The target was a bacterial DUF411 domain-containing protein: MHVYKTETCGCCSLWVEHMEAAGFEVTVENLSNADLMALKERHGIPLELTSCHTALAGGYVFEGHIPAQSVKSFLEDSPEVAGLAVPGMPLGSPGMEHPRPQPYDVIAFDGKGNRTVFAHIDPR

The starting binder was a nanobody, numbered sequentially along its chain: EVQLVESGGGLVQPGGSLRLSCAASGSTSGFIAMAWYRQAPGKGRELVAGIVVGDMTRYADSVKGRFTISRDNAKNTLYLQMNSLRPEDTAVYYCAFFNRGSSTGSIPDYWGQGTLVTVSS

This is the structural model for those sequences.
């Protein structure tokens, strides 16, 4: 798994630690804000699904603070979509641990604008 | 519910500048992204600029280097600084917000009523 983030993104680094703890081999590349946004555009990540970091694995895009279990389940299924996203930085998502966490969805998306809820996460 | 009110549009000569503002009111917690769209006569709405988490920004290729999106969280206001304006920038400009609660939607949850920008010699 190769992760793109900005150098100063603390929650991105905590997410990398979460993925490593789950057994992923992770490489990291730091980009400027502009280069990171250009990367997201090249991979077809819509504005409304954007998060602070982007990971590539198995020919898929993983955008944001996705639980490692969701990534594992997705890769096992090998669906014909572009990848998964957790838009923004929901409190309680991996790398965003908080005393008042909030529910969030893991979204499967393709390059044609189709989207589905892959998993609903309630960290409360 | 959220209400969005755009301002700052008007008539300007080519090469001129305008600054658009979008004031948001109501319950604004949970926004994922904020954006400016525009609609030229006879065309669909197109994304002009967007700002997301971490203040990362995107721009349509046609406006890169000329337009700057920014926001003021304390005032709940989104801005678009438009420089080096061209006749093809003539359009109604819309402020639009995406809320976390619309997790599968590709369309903004809230739209303003629009502000007209006319670039004419």
């Amino acid at each position: 798994m190769h992760v793109y983030k900005t150098e100063t993104c603390g929650c991105c680094s905590l997410w990398v630690e979460h993925m490593e703890a789950a057994g992923f081999e992770v490489t990291v590349e730091n980009l400027s804000n502009a280069d990171l946004m250009a990367l997201k555009e090249r991979h077809g990540i819509p504005l409304e699904l954007t998060s602070c970091h982007t990971a590539l694995a198995g020919g898929y895009v993983f955008e944001g603070h996705i639980p490692a279990q969701s990534v594992k389940s997705f890769l096992e299924d090998s669906p014909e979509v572009a990848g998964l996203a957790v838009p923004g930085m929901p409190l309680g998502s991996p790398g965003m641990e908080h005393p008042r966490p909030q529910p969030y969805d893991v979204i499967a998306f393709d390059g044609k604008g189709n989207r589905t809820v892959f998993a609903h996460i309630d960290p409360r | 519910e959220v209400q969005l009110v755009e301002s700052g549009g008007g008539l300007v000569q080519p090469g001129g500048s305008l600054r658009l503002s979008c004031a948001a009111s109501g319950s604004t917690s949970g926004f994922i992204a904020m954006a400016w769209y525009r609609q030229a006569p006879g065309k669909g709405r197109e994304l002009v600029a967007g700002i997301v988490v971490g203040d990362m920004t995107r721009y349509a290729d046609s406006v890169k280097g000329r337009f700057t999106i920014s926001r003021d969280n304390a005032k709940n206001t989104l801005y678009l600084q438009m420089n080096s304006l061209r006749p093809e920038d003539t359009a109604v400009y819309y402020c639009a917000f995406f809320n976390r609660g619309s997790s599968t939607g590709s369309i903004p949850d809230y739209w303003g009523q629009g502000t007209l920008v006319t670039v004419s010699s």

All structures and binding effects described here were predicted by computation, not measured.

The first mutant, G101→S, altered a CDR3 glycine that had no stable contact with the target. It ranked better and became the best design so far. Serine made no stable contact either, so the contacts did not explain the gain.

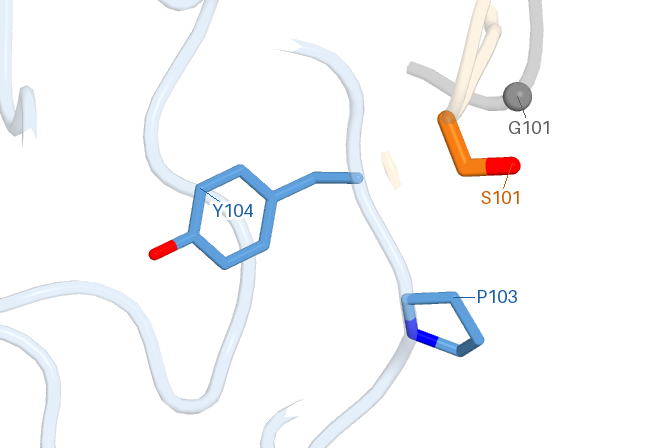
G101→S near target P103 and Y104, with the old binder laid onto the new pose (old side chain gray, new orange, target residues blue). The close-ups each come from a single predicted structure, whose polar contacts are dashed; the text goes by what most predictions agree on, which may be fewer bonds.

R58→M replaced a CDR2 arginine that lay against target M37 and E41, formed a salt bridge with E41 and hydrogen-bonded to the I45 backbone. The mutant came out behind in the prediction. Methionine preserved the packing but neither polar interaction, which probably accounted for the loss.

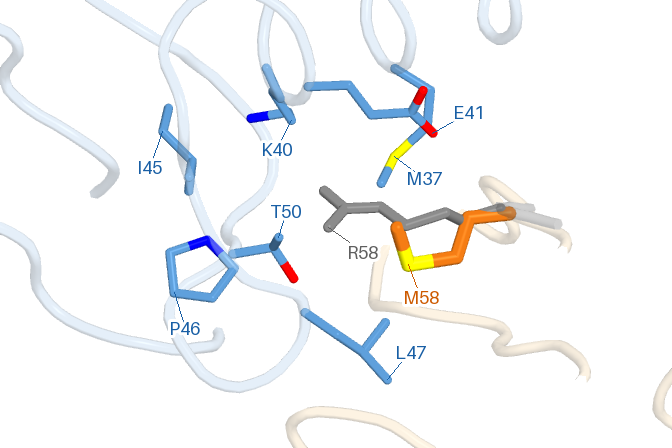
R58→M among target M37, E41 and I45.

S102→E put a negative charge on a CDR3 position with no lasting target contact. The ranking was essentially unchanged, and serine stayed. Glutamate likewise found no partner.

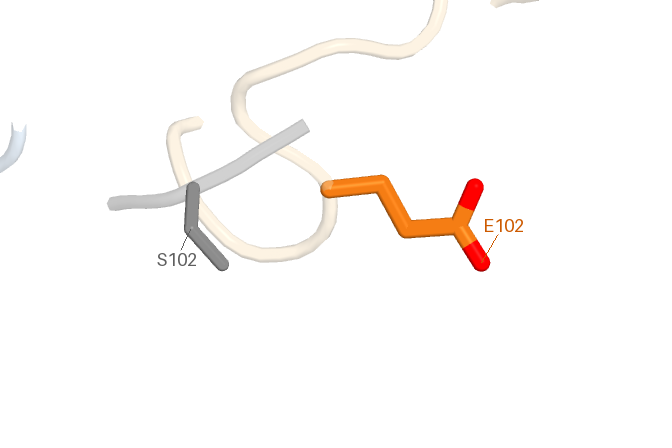
S102→E, with no target residue close enough to draw.

R58→M/F98→I again removed the arginine's polar links and also replaced a CDR3 phenylalanine resting on target E48. This pair ranked far worse, with no reliable bound arrangement. Since R58→M alone had cost less, exchanging the flat ring for a branched side chain probably added to the damage.

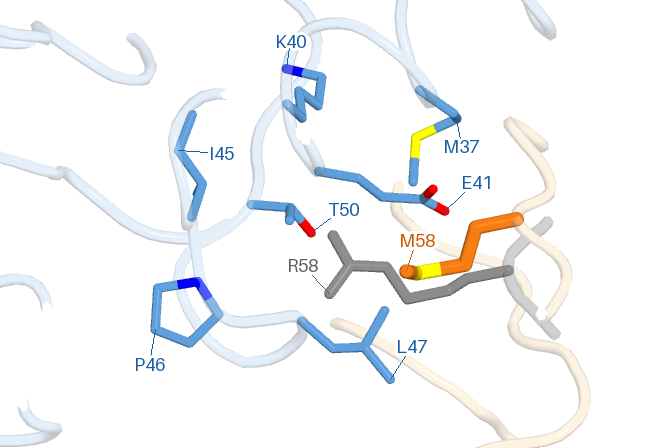
R58→M from the double mutant, near target M37, E41 and I45.

R58→L/S101→N exchanged the same salt-bridging arginine for leucine and the noncontacting CDR3 serine for asparagine. The modelled interface deteriorated sharply, and the binder could not be placed with confidence. Leucine's inability to make arginine's polar bonds may have contributed, but neither substitution was tested alone.

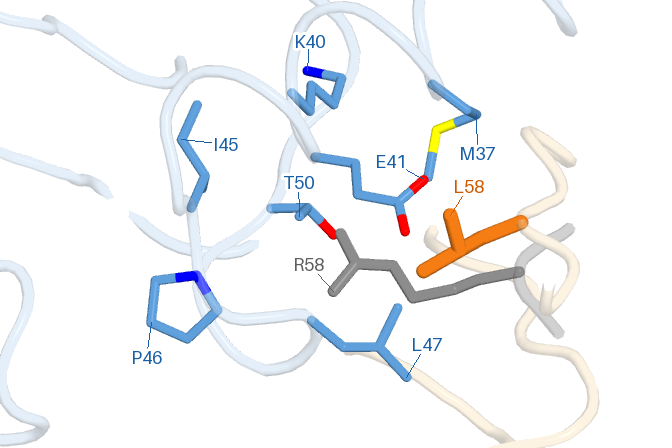
R58→L beside target M37, E41 and I45.

In CDR1, A33→R enlarged an alanine that sat against target L47. The substitution was expected to hurt binding badly. No dependable pose emerged, suggesting that a long, charged side chain did not fit where a methyl group had met the leucine.

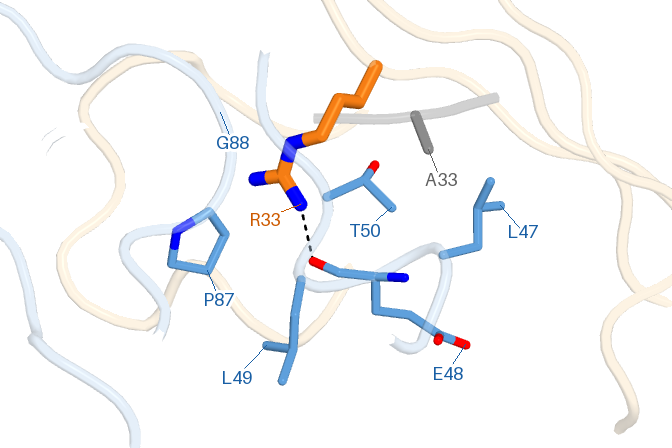
A33→R near target L47, E48 and T50.

V52→L/S102→F lengthened a CDR2 valine nestled among target M37, L47 and T50, and added a ring at the binder's noncontacting position 102. The mutant fell far behind in the prediction and had no convincing pose. Crowding by leucine was plausible, although the phenylalanine could also have been responsible.

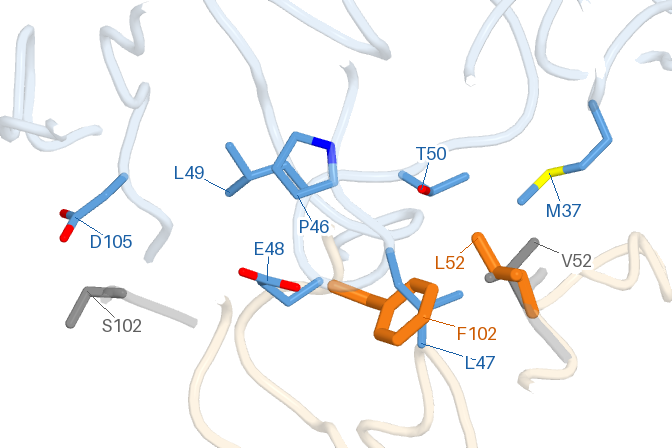
V52→L/S102→F laid onto the earlier pose, with target M37, L47, T50 and D105.

G50→D changed a CDR2 glycine that only grazed target L47. It ranked far worse, leaving the binding geometry uncertain. Aspartate probably forced bulk and charge into a tight, nonpolar space, where a carboxylate would shed water without gaining a partner.

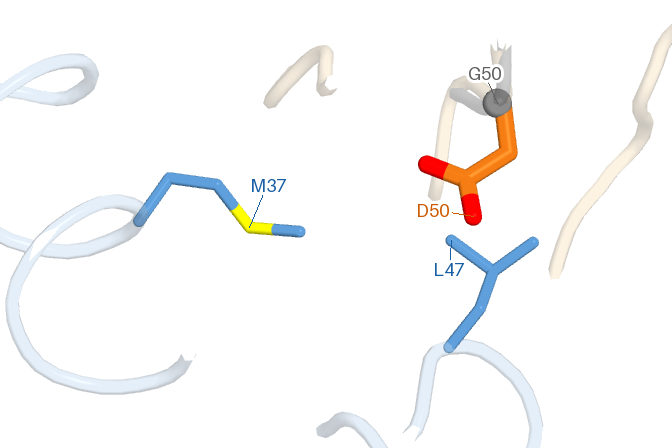
G50→D laid onto the earlier pose, beside target M37 and L47.

G54→M gave a side chain to another CDR2 glycine, this one in faint contact with target N33. The modelled interface improved, and the mutant became the best design so far. Methionine reached target C9, while binder V53 gained contact with target C52. The flexible, nonpolar side chain apparently covered a sulfur-rich patch beyond the reach of glycine.

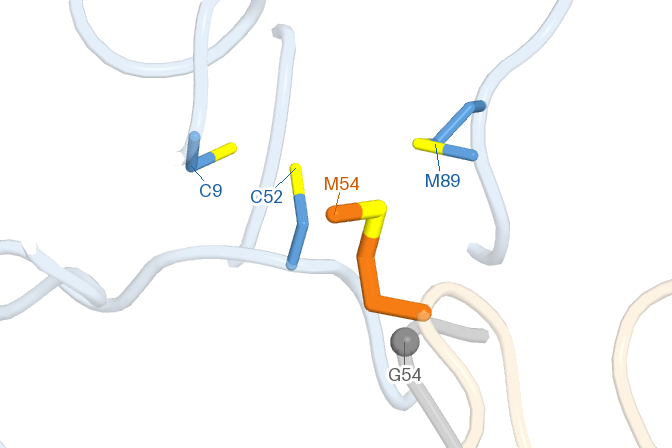
G54→M with target C9, C52 and M89.

R58→V/F98→H replaced both the arginine bonded to target E41 and I45 and the phenylalanine on target E48. It ranked about level with the best design so far and was not kept. Valine still touched target M37 and E41, and histidine still touched E48. Binder R100 gained a hydrogen bond to the target P87 backbone and packing against Y104, and binder I107 met P87, while binder L47 and V53 lost their contacts with target L47 and C52, respectively. The new CDR3 interactions may have offset the missing arginine bonds.

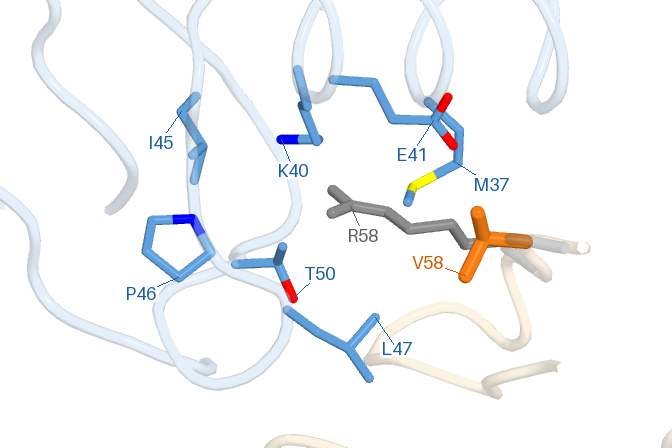
R58→V among target M37, E41, I45 and L47.

I32→V shortened a CDR1 isoleucine lying against target E48 and P87. The prediction hardly moved, so isoleucine remained. Valine reached both partners, suggesting that the extra carbon contributed little.

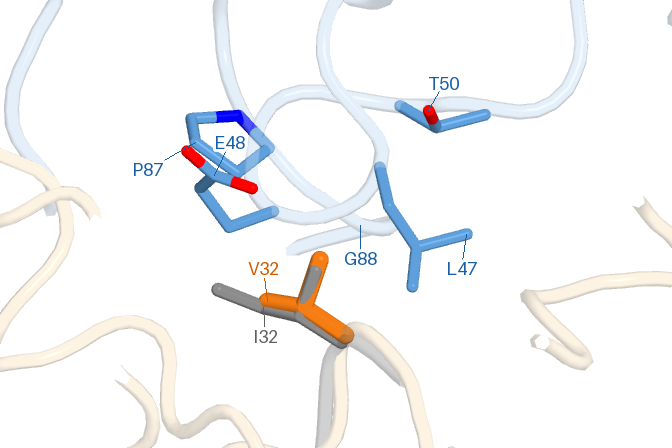
I32→V beside target E48 and P87.

G50→R/F98→H altered the glycine skimming target L47 and the ring on target E48. Together the substitutions were expected to hurt severely, and no trustworthy complex was obtained. Histidine had been tolerated in another pairing, so the likelier cause was arginine's bulk at position 50.

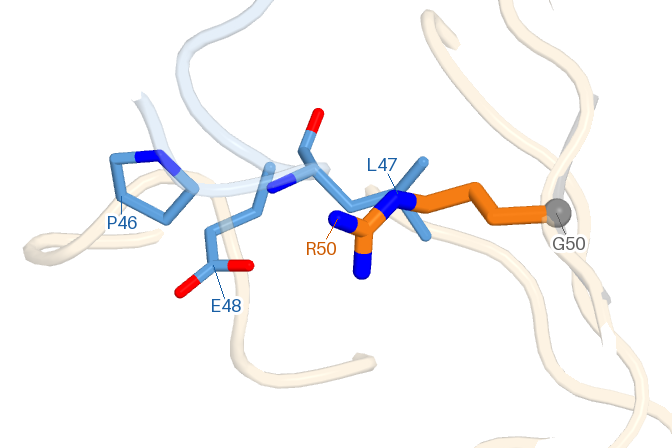
G50→R laid onto the earlier pose, near target P46, L47 and E48.

G50→L/F98→L placed leucines at the same two positions, facing target L47 and E48. This mutant ranked far worse and also lacked a reliable pose. The result fitted a shortage of room at position 50 even for an uncharged side chain, though losing the ring at 98 could have mattered too.

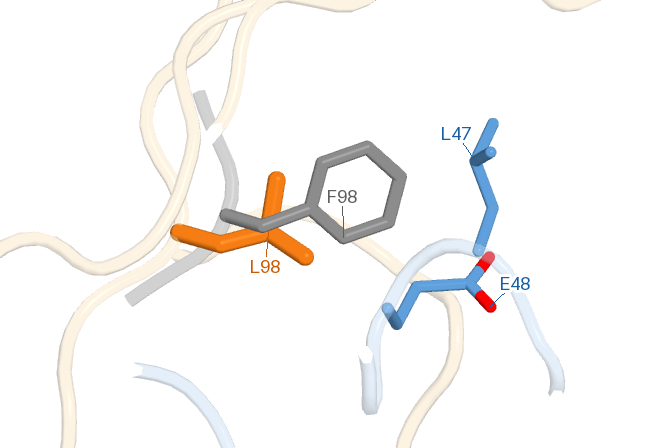
F98→L beside target L47 and E48.

V52→S introduced a hydroxyl where the CDR2 valine touched target L47 and T50. The modelled interface deteriorated greatly. Serine stayed against L47 and hydrogen-bonded to T50, but binder A33 and framework L47 both lost contact with target L47. Binder A33 met target E48 instead, and binder M54 replaced V53 against target S51. The new hydrogen bond apparently could not repay the disturbed nonpolar packing around the target leucine.

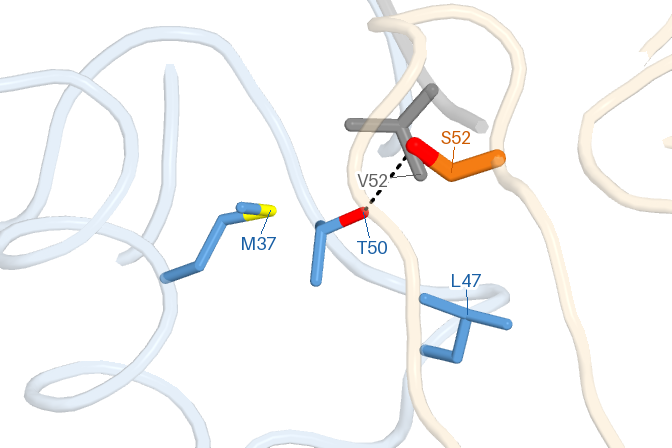
V52→S with target M37, L47 and T50.

F98→Y/P108→L added a hydroxyl to the ring on target E48 and replaced a CDR3 proline that had no persistent contact. The pair came out ahead in the prediction and was carried forward. Tyrosine stayed on E48, and leucine found no steady partner. As with R58→V/F98→H, binder R100 engaged the target P87 backbone and Y104, binder I107 met P87, and the contacts of binder L47 and V53 with target L47 and C52 lapsed. CDR3 may have settled more favorably, but neither substitution could be credited alone.

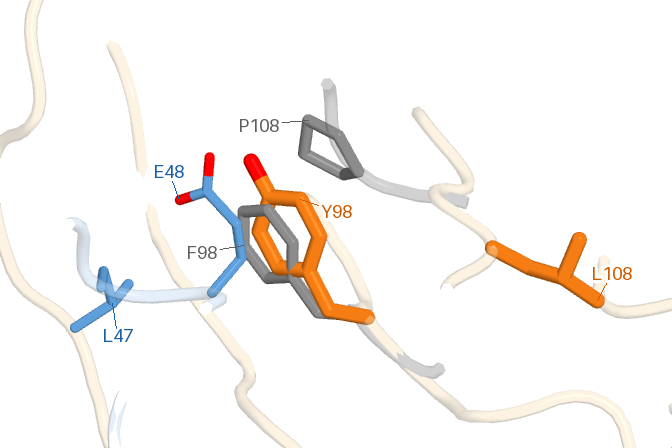
F98→Y/P108→L with target L47 and E48.

V52→A/R100→T trimmed the valine touching target M37, L47 and T50, along with the CDR3 arginine that bonded to the target P87 backbone and lay against P90 and Y104. The mutant ranked better, and both substitutions were kept. Alanine retained only T50, and threonine merely brushed target P87, Q102 and P103. Elsewhere in CDR2, V53 traded target G88 for T50, the M54 backbone hydrogen-bonded to target N33, and M56 reached target K40. The smaller side chains possibly let this loop seat more closely, although their separate effects were unknown.

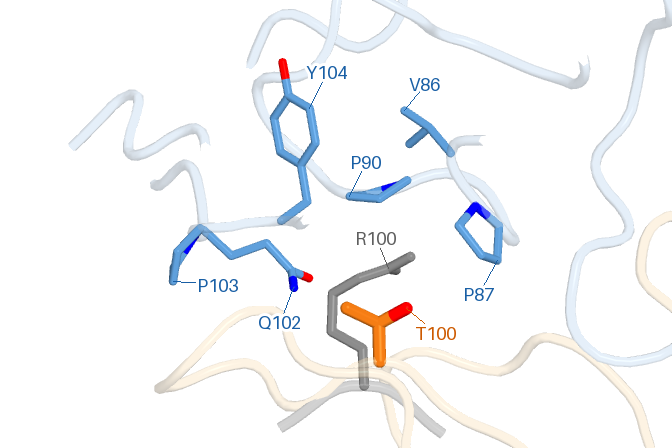
R100→T among target P87, P90, Q102, P103 and Y104.

The best design overall carried V52→A/G54→M/F98→Y/R100→T/G101→S/P108→L, ranked far better than the start and had a confidently predicted interface: EVQLVESGGGLVQPGGSLRLSCAASGSTSGFIAMAWYRQAPGKGRELVAGIAVMDMTRYADSVKGRFTISRDNAKNTLYLQMNSLRPEDTAVYYCAFYNTSSSTGSILDYWGQGTLVTVSS

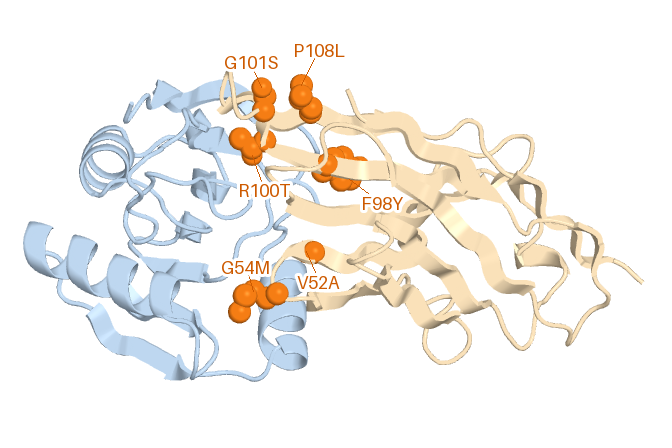
The whole final complex, with the target pale blue, the binder pale orange and the substituted side chains as orange spheres.

Against this target, the predictions favored a compact, nonpolar binder surface around target L47 and T50: alanine at 33, glycine at 50, and alanine or valine at 52. Longer hydrophobic side chains suited other parts of CDR2, with M54 at the target's cysteines and M56 across target N33, L36, M37 and K40, alongside V53 on target S51 and M89. Arginine was preferred at 58, facing target E41 and the I45 backbone, although valine was tolerated together with H98. Target E48 and P87 were served by isoleucine or valine at binder position 32, and E48 also by an aromatic ring at 98, with tyrosine doing well in company with L108. Serine was favored over glycine at 101, and position 100 did not need arginine. The changes to avoid were bulk or charge at 33 and 50, serine at 52, methionine at 58 and, on the less certain evidence of paired substitutions, leucine at 52 or 58 and aliphatic side chains at 98.